# Substitutions in a helical minibinder against a family 4 glycosyltransferase

The target is a glycosyltransferase family 4 protein from Bacillales, possibly a single domain of it: MIGWSSCRMKGFQDFVRAMKLVSAKIPQAVFANLICTEKPLRLPGIPHKIHQPKTDRQMAHLYRSADVFVSTSWYEGFVLPVLEAMACKTAVVTTNSDGVLDFCHHGTSGFIVPPKRPRALASALLKVLRDRRLHRKLLVGAYHSALRHTKRQFEQDIVKTLEEIEQYHK

The starting design is a minibinder of 82 residues: SSSKFVEIIERLVELLLKLWKGDKKTRKKIKKAVKKAKKAYKKSEKKEDDKEEDKKENKIDKKLLSRLERAVKYLFFYLRMQ

The site is largely helical. On the target, it runs from Tyr143 to His169 and takes in a neighbouring patch around Leu80, Glu84 and Ala87, along with Asp56. The binder meets it with its first and third helices.

All structures and binding effects described here come from computation, and none has been measured. Each trial makes substitutions in the incumbent, the best binder so far, and is judged against it.

## Trial 1: Tyr74Leu + Phe77Asp

The binder's Tyr74 lies against target Phe78, Thr150, Gln153 and Phe154, and its Phe77 against target Leu80, Leu83, Glu84, Ala87 and Thr150. The predicted verdict is much weaker binding. No reliable complex emerges. Both rings are lost, and a carboxylate probably sits badly in a largely nonpolar patch beside target Glu84.

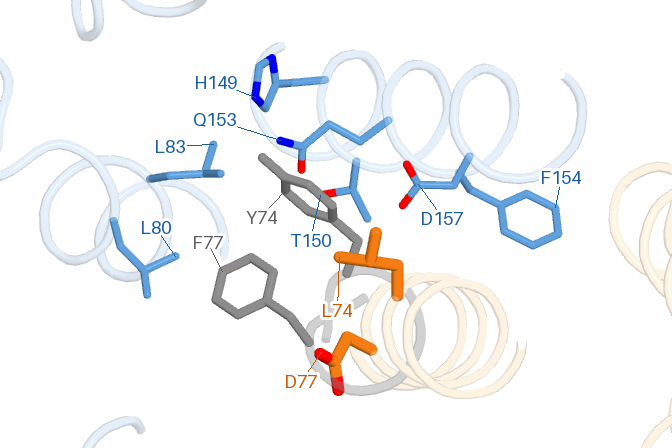
Tyr74Leu + Phe77Asp near target Leu80, Thr150 and Phe154, with old side chains gray, new ones orange and target residues blue. Throughout, dashed lines are the polar contacts of just the one model drawn; the description keeps to bonds found in a majority of the models.

## Trial 2: Trp20Phe + Asn58Ile + Asp61Met + Leu68Met

Binder Trp20 covers target Lys151 and Phe154, Asp61 hydrogen-bonds to target Tyr168, and Leu68 meets target Thr161; Asn58 has no lasting contact. Against the incumbent, these substitutions are predicted to leave a far poorer binder. Its placement is uncertain. The smaller ring at position 20 may cover less surface, but the cause cannot be isolated.

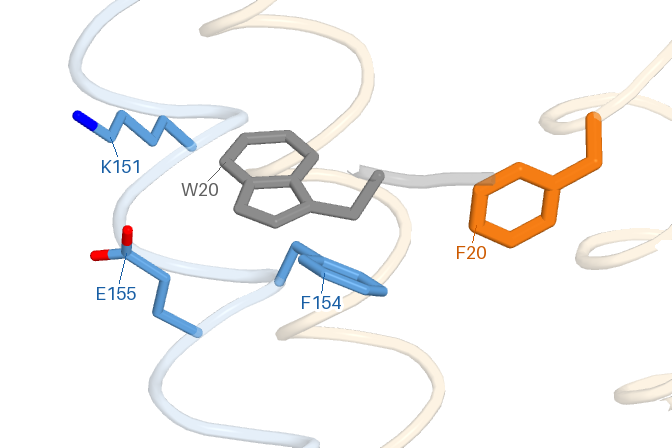
Trp20Phe, laid onto the incumbent's pose, beside target Lys151, Phe154 and Glu155.

## Trial 3: Leu17Ile + Arg67Phe

Binder Leu17 grazes target Ile158, while Arg67 lies along target Asp157 and Lys160 and forms a salt bridge with Glu164. The variant should bind far less avidly, by prediction. The binder shifts, Phe67 settles against target Ile158 and Thr161, and Ile17 makes no stable contact. Binder Asp61 and Leu64 lose target Tyr168. The new nonpolar contacts apparently cannot repay these losses and the missing salt bridge.

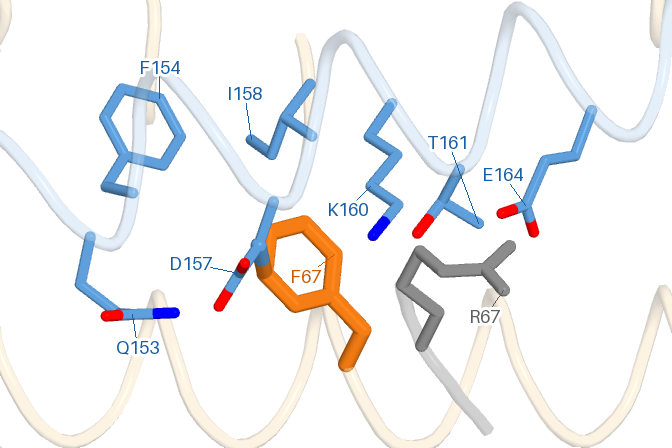
Arg67Phe among target Asp157, Ile158, Thr161 and Glu164.

## Trial 4: Ser2Ala + Phe77Ile

Binder Ser2 has no regular partner, and Phe77 occupies the patch around target Leu83 and Ala87. This pair is predicted to make a better binder, and it becomes the incumbent. Ile77 touches only target Glu84 and Thr150, Ala2 brushes target Tyr168 as binder Ser1 leaves it, and binder Arg27 gains a salt bridge to target Asp56. A compact nonpolar side chain may let the helix seat better, although neither substitution is tested alone.

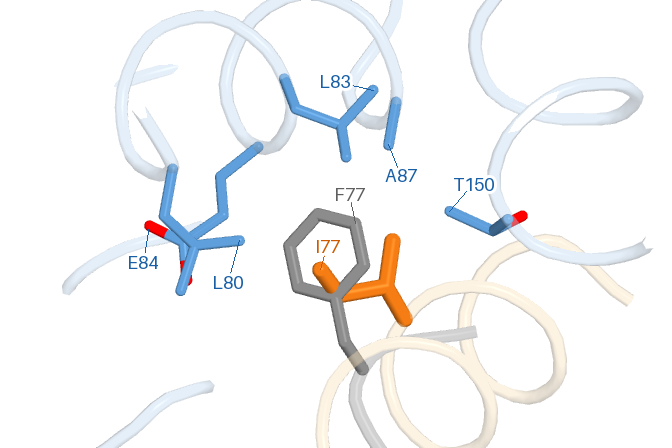
Phe77Ile beside target Leu80, Leu83, Glu84, Ala87 and Thr150.

## Trial 5: Arg27Phe + Leu68Phe

Binder Arg27 pairs with target Asp56, and Leu68 rests against target Thr161. The computed effect is a large reduction in binding. Phe27 finds no partner, and Phe68 only skims target Thr161. The salt bridge is gone, and a rigid ring may fit position 68 less well than leucine.

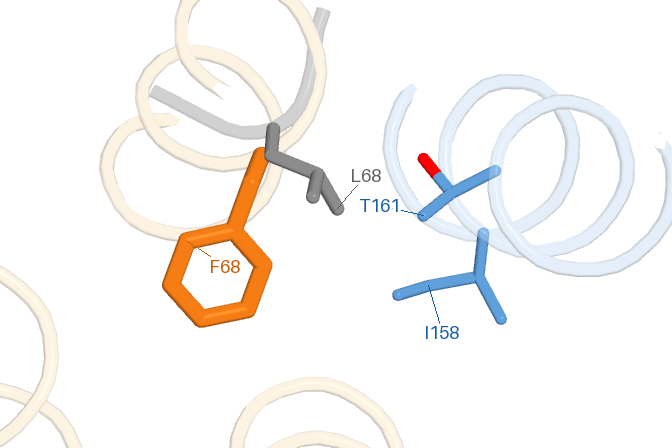
Leu68Phe near target Ile158 and Thr161.

## Trial 6: Trp20Asp + Met81Trp

Binder Trp20 spans target Lys151, Phe154 and Glu155. Binder Met81 nestles among target Ala87, Tyr143, Ala146 and Leu147, with a backbone hydrogen bond to Tyr143. With these substitutions, the binder's hold is expected to loosen greatly. The pose changes, Asp20 loses contact, and Trp81 moves to target Asp56 and Ala60. Aspartate probably offers too little nonpolar surface, while tryptophan seems too bulky for the methionine's niche.

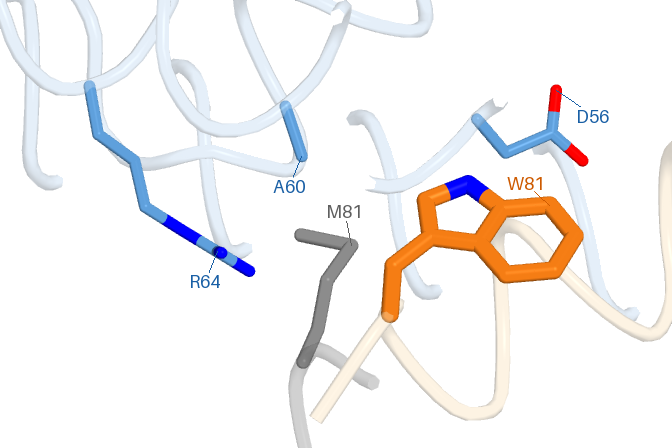
Met81Trp, with the old binder laid onto the new pose, near target Asp56, Ala60 and Arg64.

## Trial 7: Leu17Val + Arg67Tyr

Binder Leu17 lies at the edge of target Ile158, and Arg67 bridges to target Glu164. The prediction is much weaker binding. Val17 falls out of contact, while Tyr67 rests against target Lys160 and Glu164. Binder Lys63 takes up a salt bridge to target Glu164, but binder Arg27 loses its own to target Asp56. A neutral ring seems a poor replacement for arginine between two acidic residues.

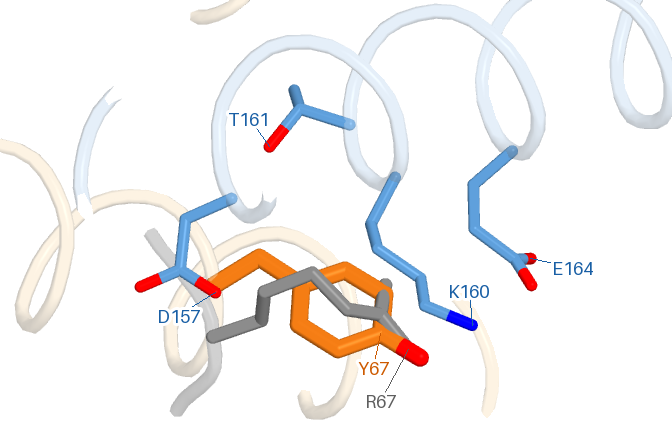
Arg67Tyr beside target Asp157, Lys160, Thr161 and Glu164.

## Trial 8: Val6Ile + Arg67Ala

Binder Val6 touches target Tyr168, and Arg67 reaches target Asp157, Lys160 and Glu164. The pair is predicted to leave a far poorer binder than the incumbent. No dependable binding arrangement appears. Alanine lacks both the reach and the charge of arginine, making it a likelier cause than the conservative change at position 6.

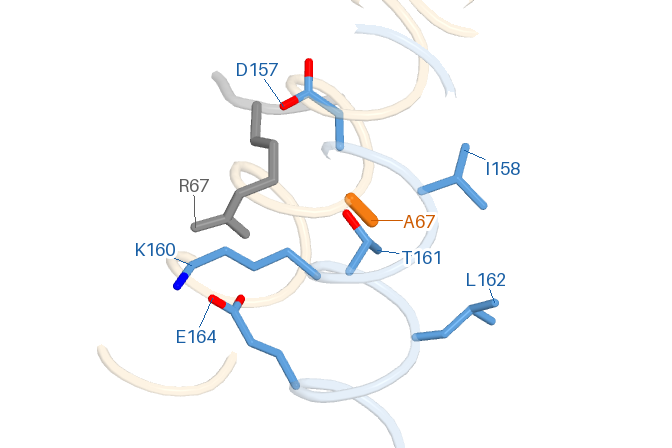
Arg67Ala, laid onto the incumbent's pose, near target Asp157, Lys160 and Glu164.

## Trial 9: Asn58Trp + Ala71Trp

Binder Asn58 makes no consistent contact, whereas Ala71 sits against target Phe154 and Asp157. The modelled variant should bind much less avidly. It cannot be placed with confidence. Where a methyl group already reaches the target, an indole probably holds the helices apart.

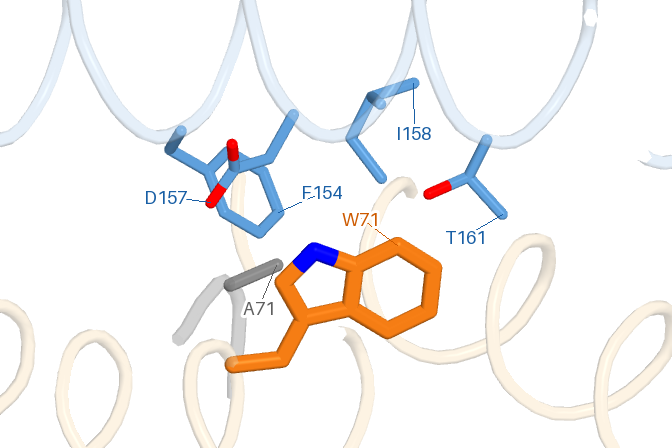
Ala71Trp beside target Phe154, Asp157, Ile158 and Thr161.

## Trial 10: Leu17Val + Arg67Phe

Binder Leu17 again starts in light contact with target Ile158, and Arg67 paired with target Glu164. This variant is predicted to be a worse binder. Val17 loses contact, Phe67 touches only target Lys160, and binder Lys63 takes over the bridge to target Glu164. Only position 67 differs from trial 7, so phenylalanine appears less costly here than tyrosine; the contacts do not show why.

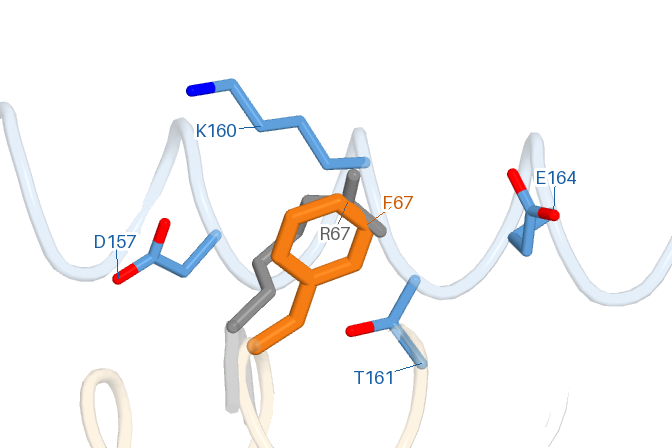
Arg67Phe near target Asp157, Lys160, Thr161 and Glu164.

## Trial 11: Glu10Asn + Tyr78Ser

Binder Glu10 touches target Ile165 and hydrogen-bonds to His169, while Tyr78 covers target Leu147 and Lys151. Relative to the incumbent, predicted binding falls sharply. Asn10 keeps target Ile165 but loses the hydrogen bond, and Ser78 scarcely reaches target Leu147 and Thr150. Both replacements may simply be too short.

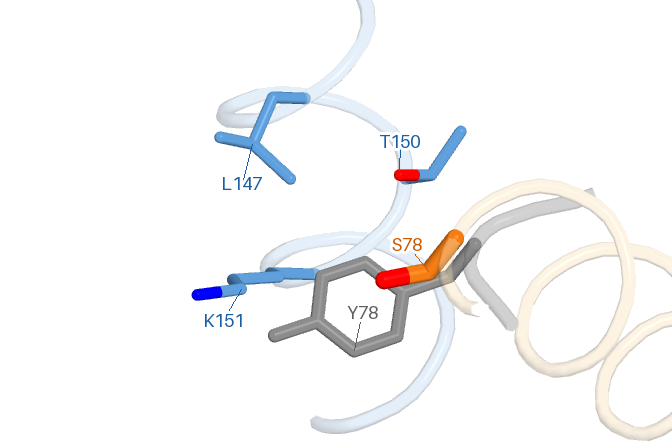
Tyr78Ser beside target Leu147, Thr150 and Lys151.

## Trial 12: Ser3Gly + Arg27Phe

Binder Ser3 brushes target Tyr168, and Arg27 forms its salt bridge with target Asp56. With this pair in place, the hold is expected to loosen. Neither new residue keeps a contact. Binder Met81 gains target Cys88 but loses Ala146 and the hydrogen bond to Tyr143, which may add to the cost of the missing bridge.

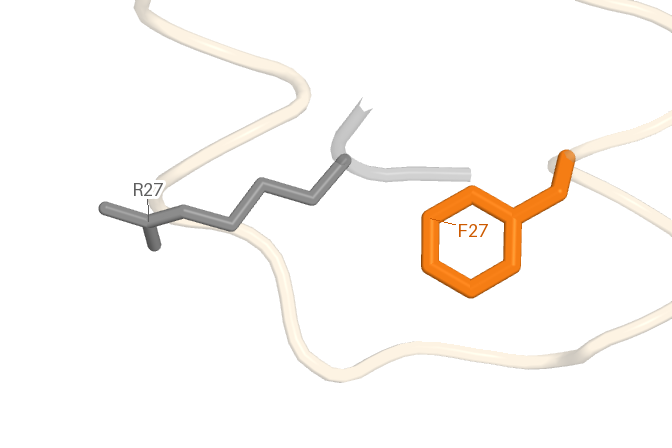
Arg27Phe, with the old binder laid onto the new pose and no target residue near enough to draw.

## Trial 13: Leu64Phe + Ala71Phe + Tyr74Leu + Met81Lys

Binder Leu64 meets target Thr161, Ala71 and Tyr74 both touch target Phe154, and Met81 fills its niche by target Leu147. The predicted verdict is far weaker binding. No credible complex results. Crowding at position 71, a lost ring at 74 and a charge in a nonpolar niche could each contribute.

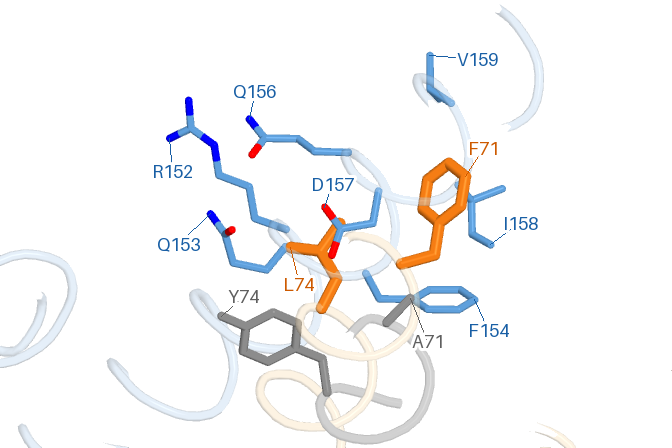
Tyr74Leu + Ala71Phe, laid onto the incumbent's pose, near target Gln153, Phe154, Asp157 and Ile158.

## Trial 14: Val6Leu + Asp61Ser

Binder Val6 touches target Tyr168, while Asp61 by now has no stable contact. These substitutions are predicted to give a better binder, and both are carried forward. Leu6 reaches target Ile165 as well as Tyr168, and Ser61 stays clear. Leucine's longer reach plausibly helps, though the serine may contribute. Binder Arg27 loses its bridge to target Asp56, so that pairing appears dispensable.

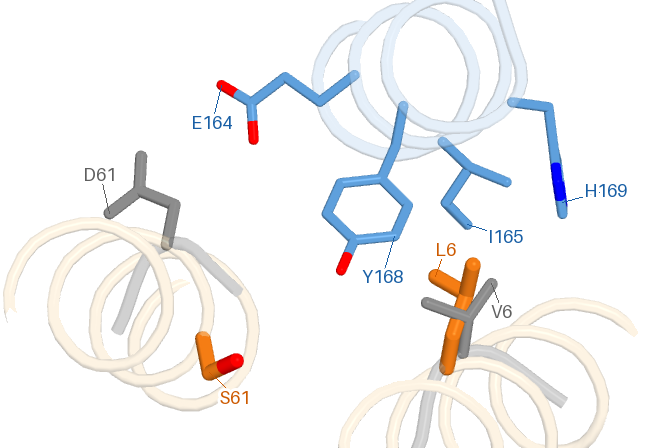
Val6Leu + Asp61Ser near target Glu164, Ile165, Tyr168 and His169.

## Trial 15: Ser3Gly + Ile60Leu + Lys63Arg + Ser66Lys

Binder Lys63 only grazes target Glu164, and Ser3, Ile60 and Ser66 have no settled contacts. The modelled variant should bind more avidly, and it becomes the incumbent. Leu60 lies against target Tyr168 and Arg63 forms a salt bridge with target Glu164, while Gly3 and Lys66 stay out of contact. Binder Glu57, Leu64 and Arg67 add contacts with target Tyr168, Ile165 and Thr161, respectively. Closer engagement along this helix is the likely explanation, but the credit cannot be divided.

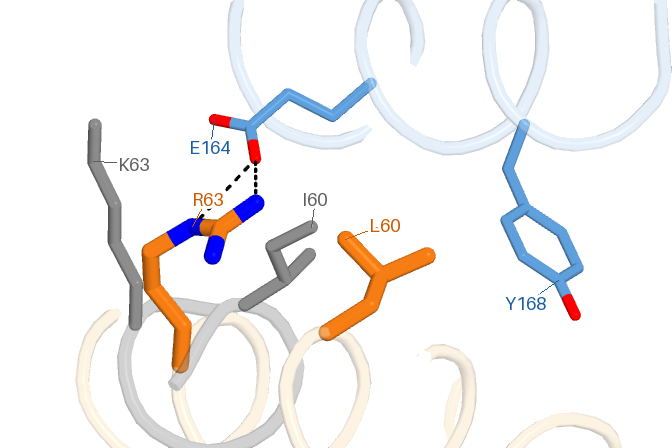
Ile60Leu + Lys63Arg beside target Glu164 and Tyr168.

## Trial 16: Lys73Glu + Tyr78Met

Binder Lys73 leans on target Leu80, and Tyr78 on target Leu147 and Lys151. The variant is predicted to be a much worse binder. Glu73 hardly reaches target Leu80, although Met78 keeps both partners and adds target Thr150. The contacts just gained by binder Glu57, Leu64 and Arg67 disappear. The charge reversal or the lost ring may unsettle the helix, but local contacts do not explain so large a drop.

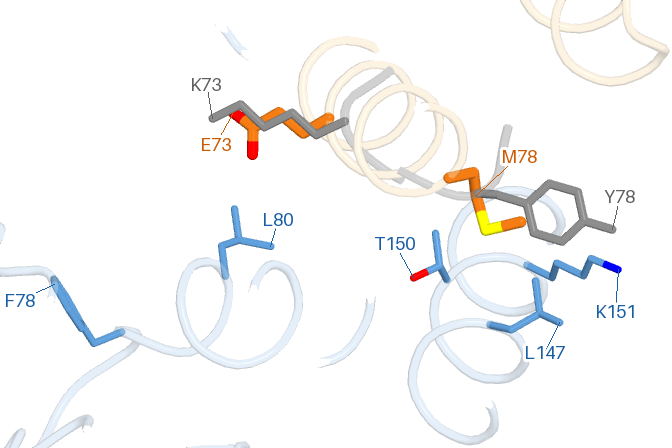
Lys73Glu + Tyr78Met near target Phe78, Leu80, Leu147, Thr150 and Lys151.

## Trial 17: Glu53Arg + Leu60Asp

Binder Glu53 skims target Tyr168, and Leu60 lies against the same ring. The computed effect is to reduce binding. Arg53 makes no lasting contact, Asp60 only brushes the ring, and binder Glu57 and Leu64 lose target Tyr168 and Ile165, respectively. A short carboxylate probably covers an aromatic surface poorly.

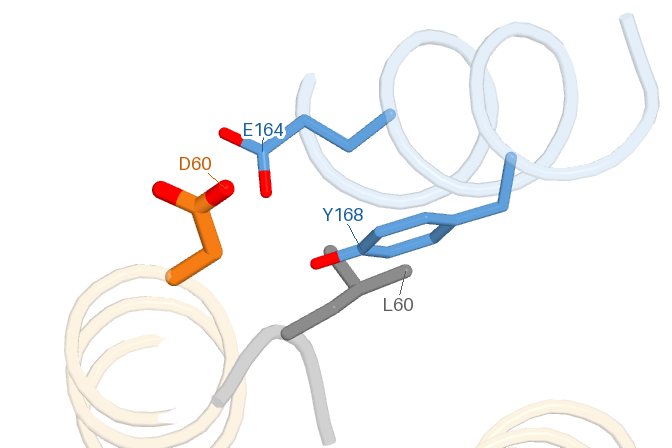
Leu60Asp beside target Glu164 and Tyr168.

## The final design

The best design is the incumbent from trial 15: SAGKFLEIIERLVELLLKLWKGDKKTRKKIKKAVKKAKKAYKKSEKKEDDKEEDKKENKLSKRLLKRLERAVKYLFIYLRMQ

It carries Ser2Ala + Ser3Gly + Val6Leu + Ile60Leu + Asp61Ser + Lys63Arg + Ser66Lys + Phe77Ile. It is predicted to bind far better than the starting design, with a confidently modelled interface.

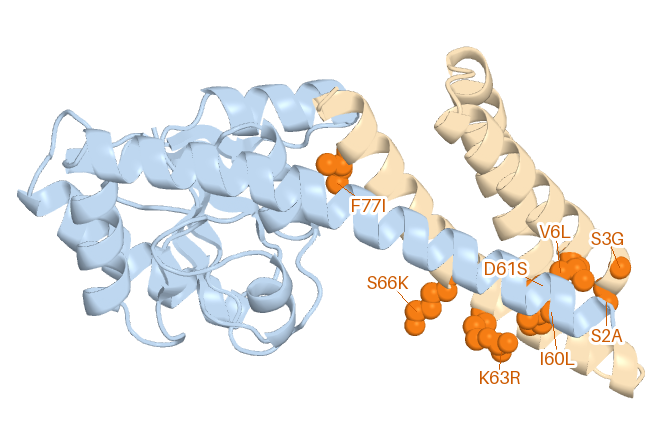
The whole final complex, with the target pale blue, the binder pale orange and side chains that differ from the start as orange spheres.

## What this target wants

Because the substitutions come in groups, preferences at single positions are inferences. Around target Phe154 and Ile158, the predictions favor nonpolar cover from binder Leu16, Leu17, Trp20, Tyr74 and Leu75, with a small alanine at 71. Near target Leu147 and Thr150, they favor compact Ile77, aromatic Tyr78 and flexible Met81, with binder Lys73 against target Leu80.

From target Thr161 to Tyr168, they favor leucines at binder positions 6, 60, 64 and 68, and binder Glu10 to reach target His169. The target's acidic Asp157 and Glu164 are best met by arginines at binder positions 63, 67 and 70.

The predictions disfavor bulky rings at binder positions 68, 71 and 81, acidic residues at 20, 60, 73 and 77, and the loss of Arg67 or the rings at 74 and 78.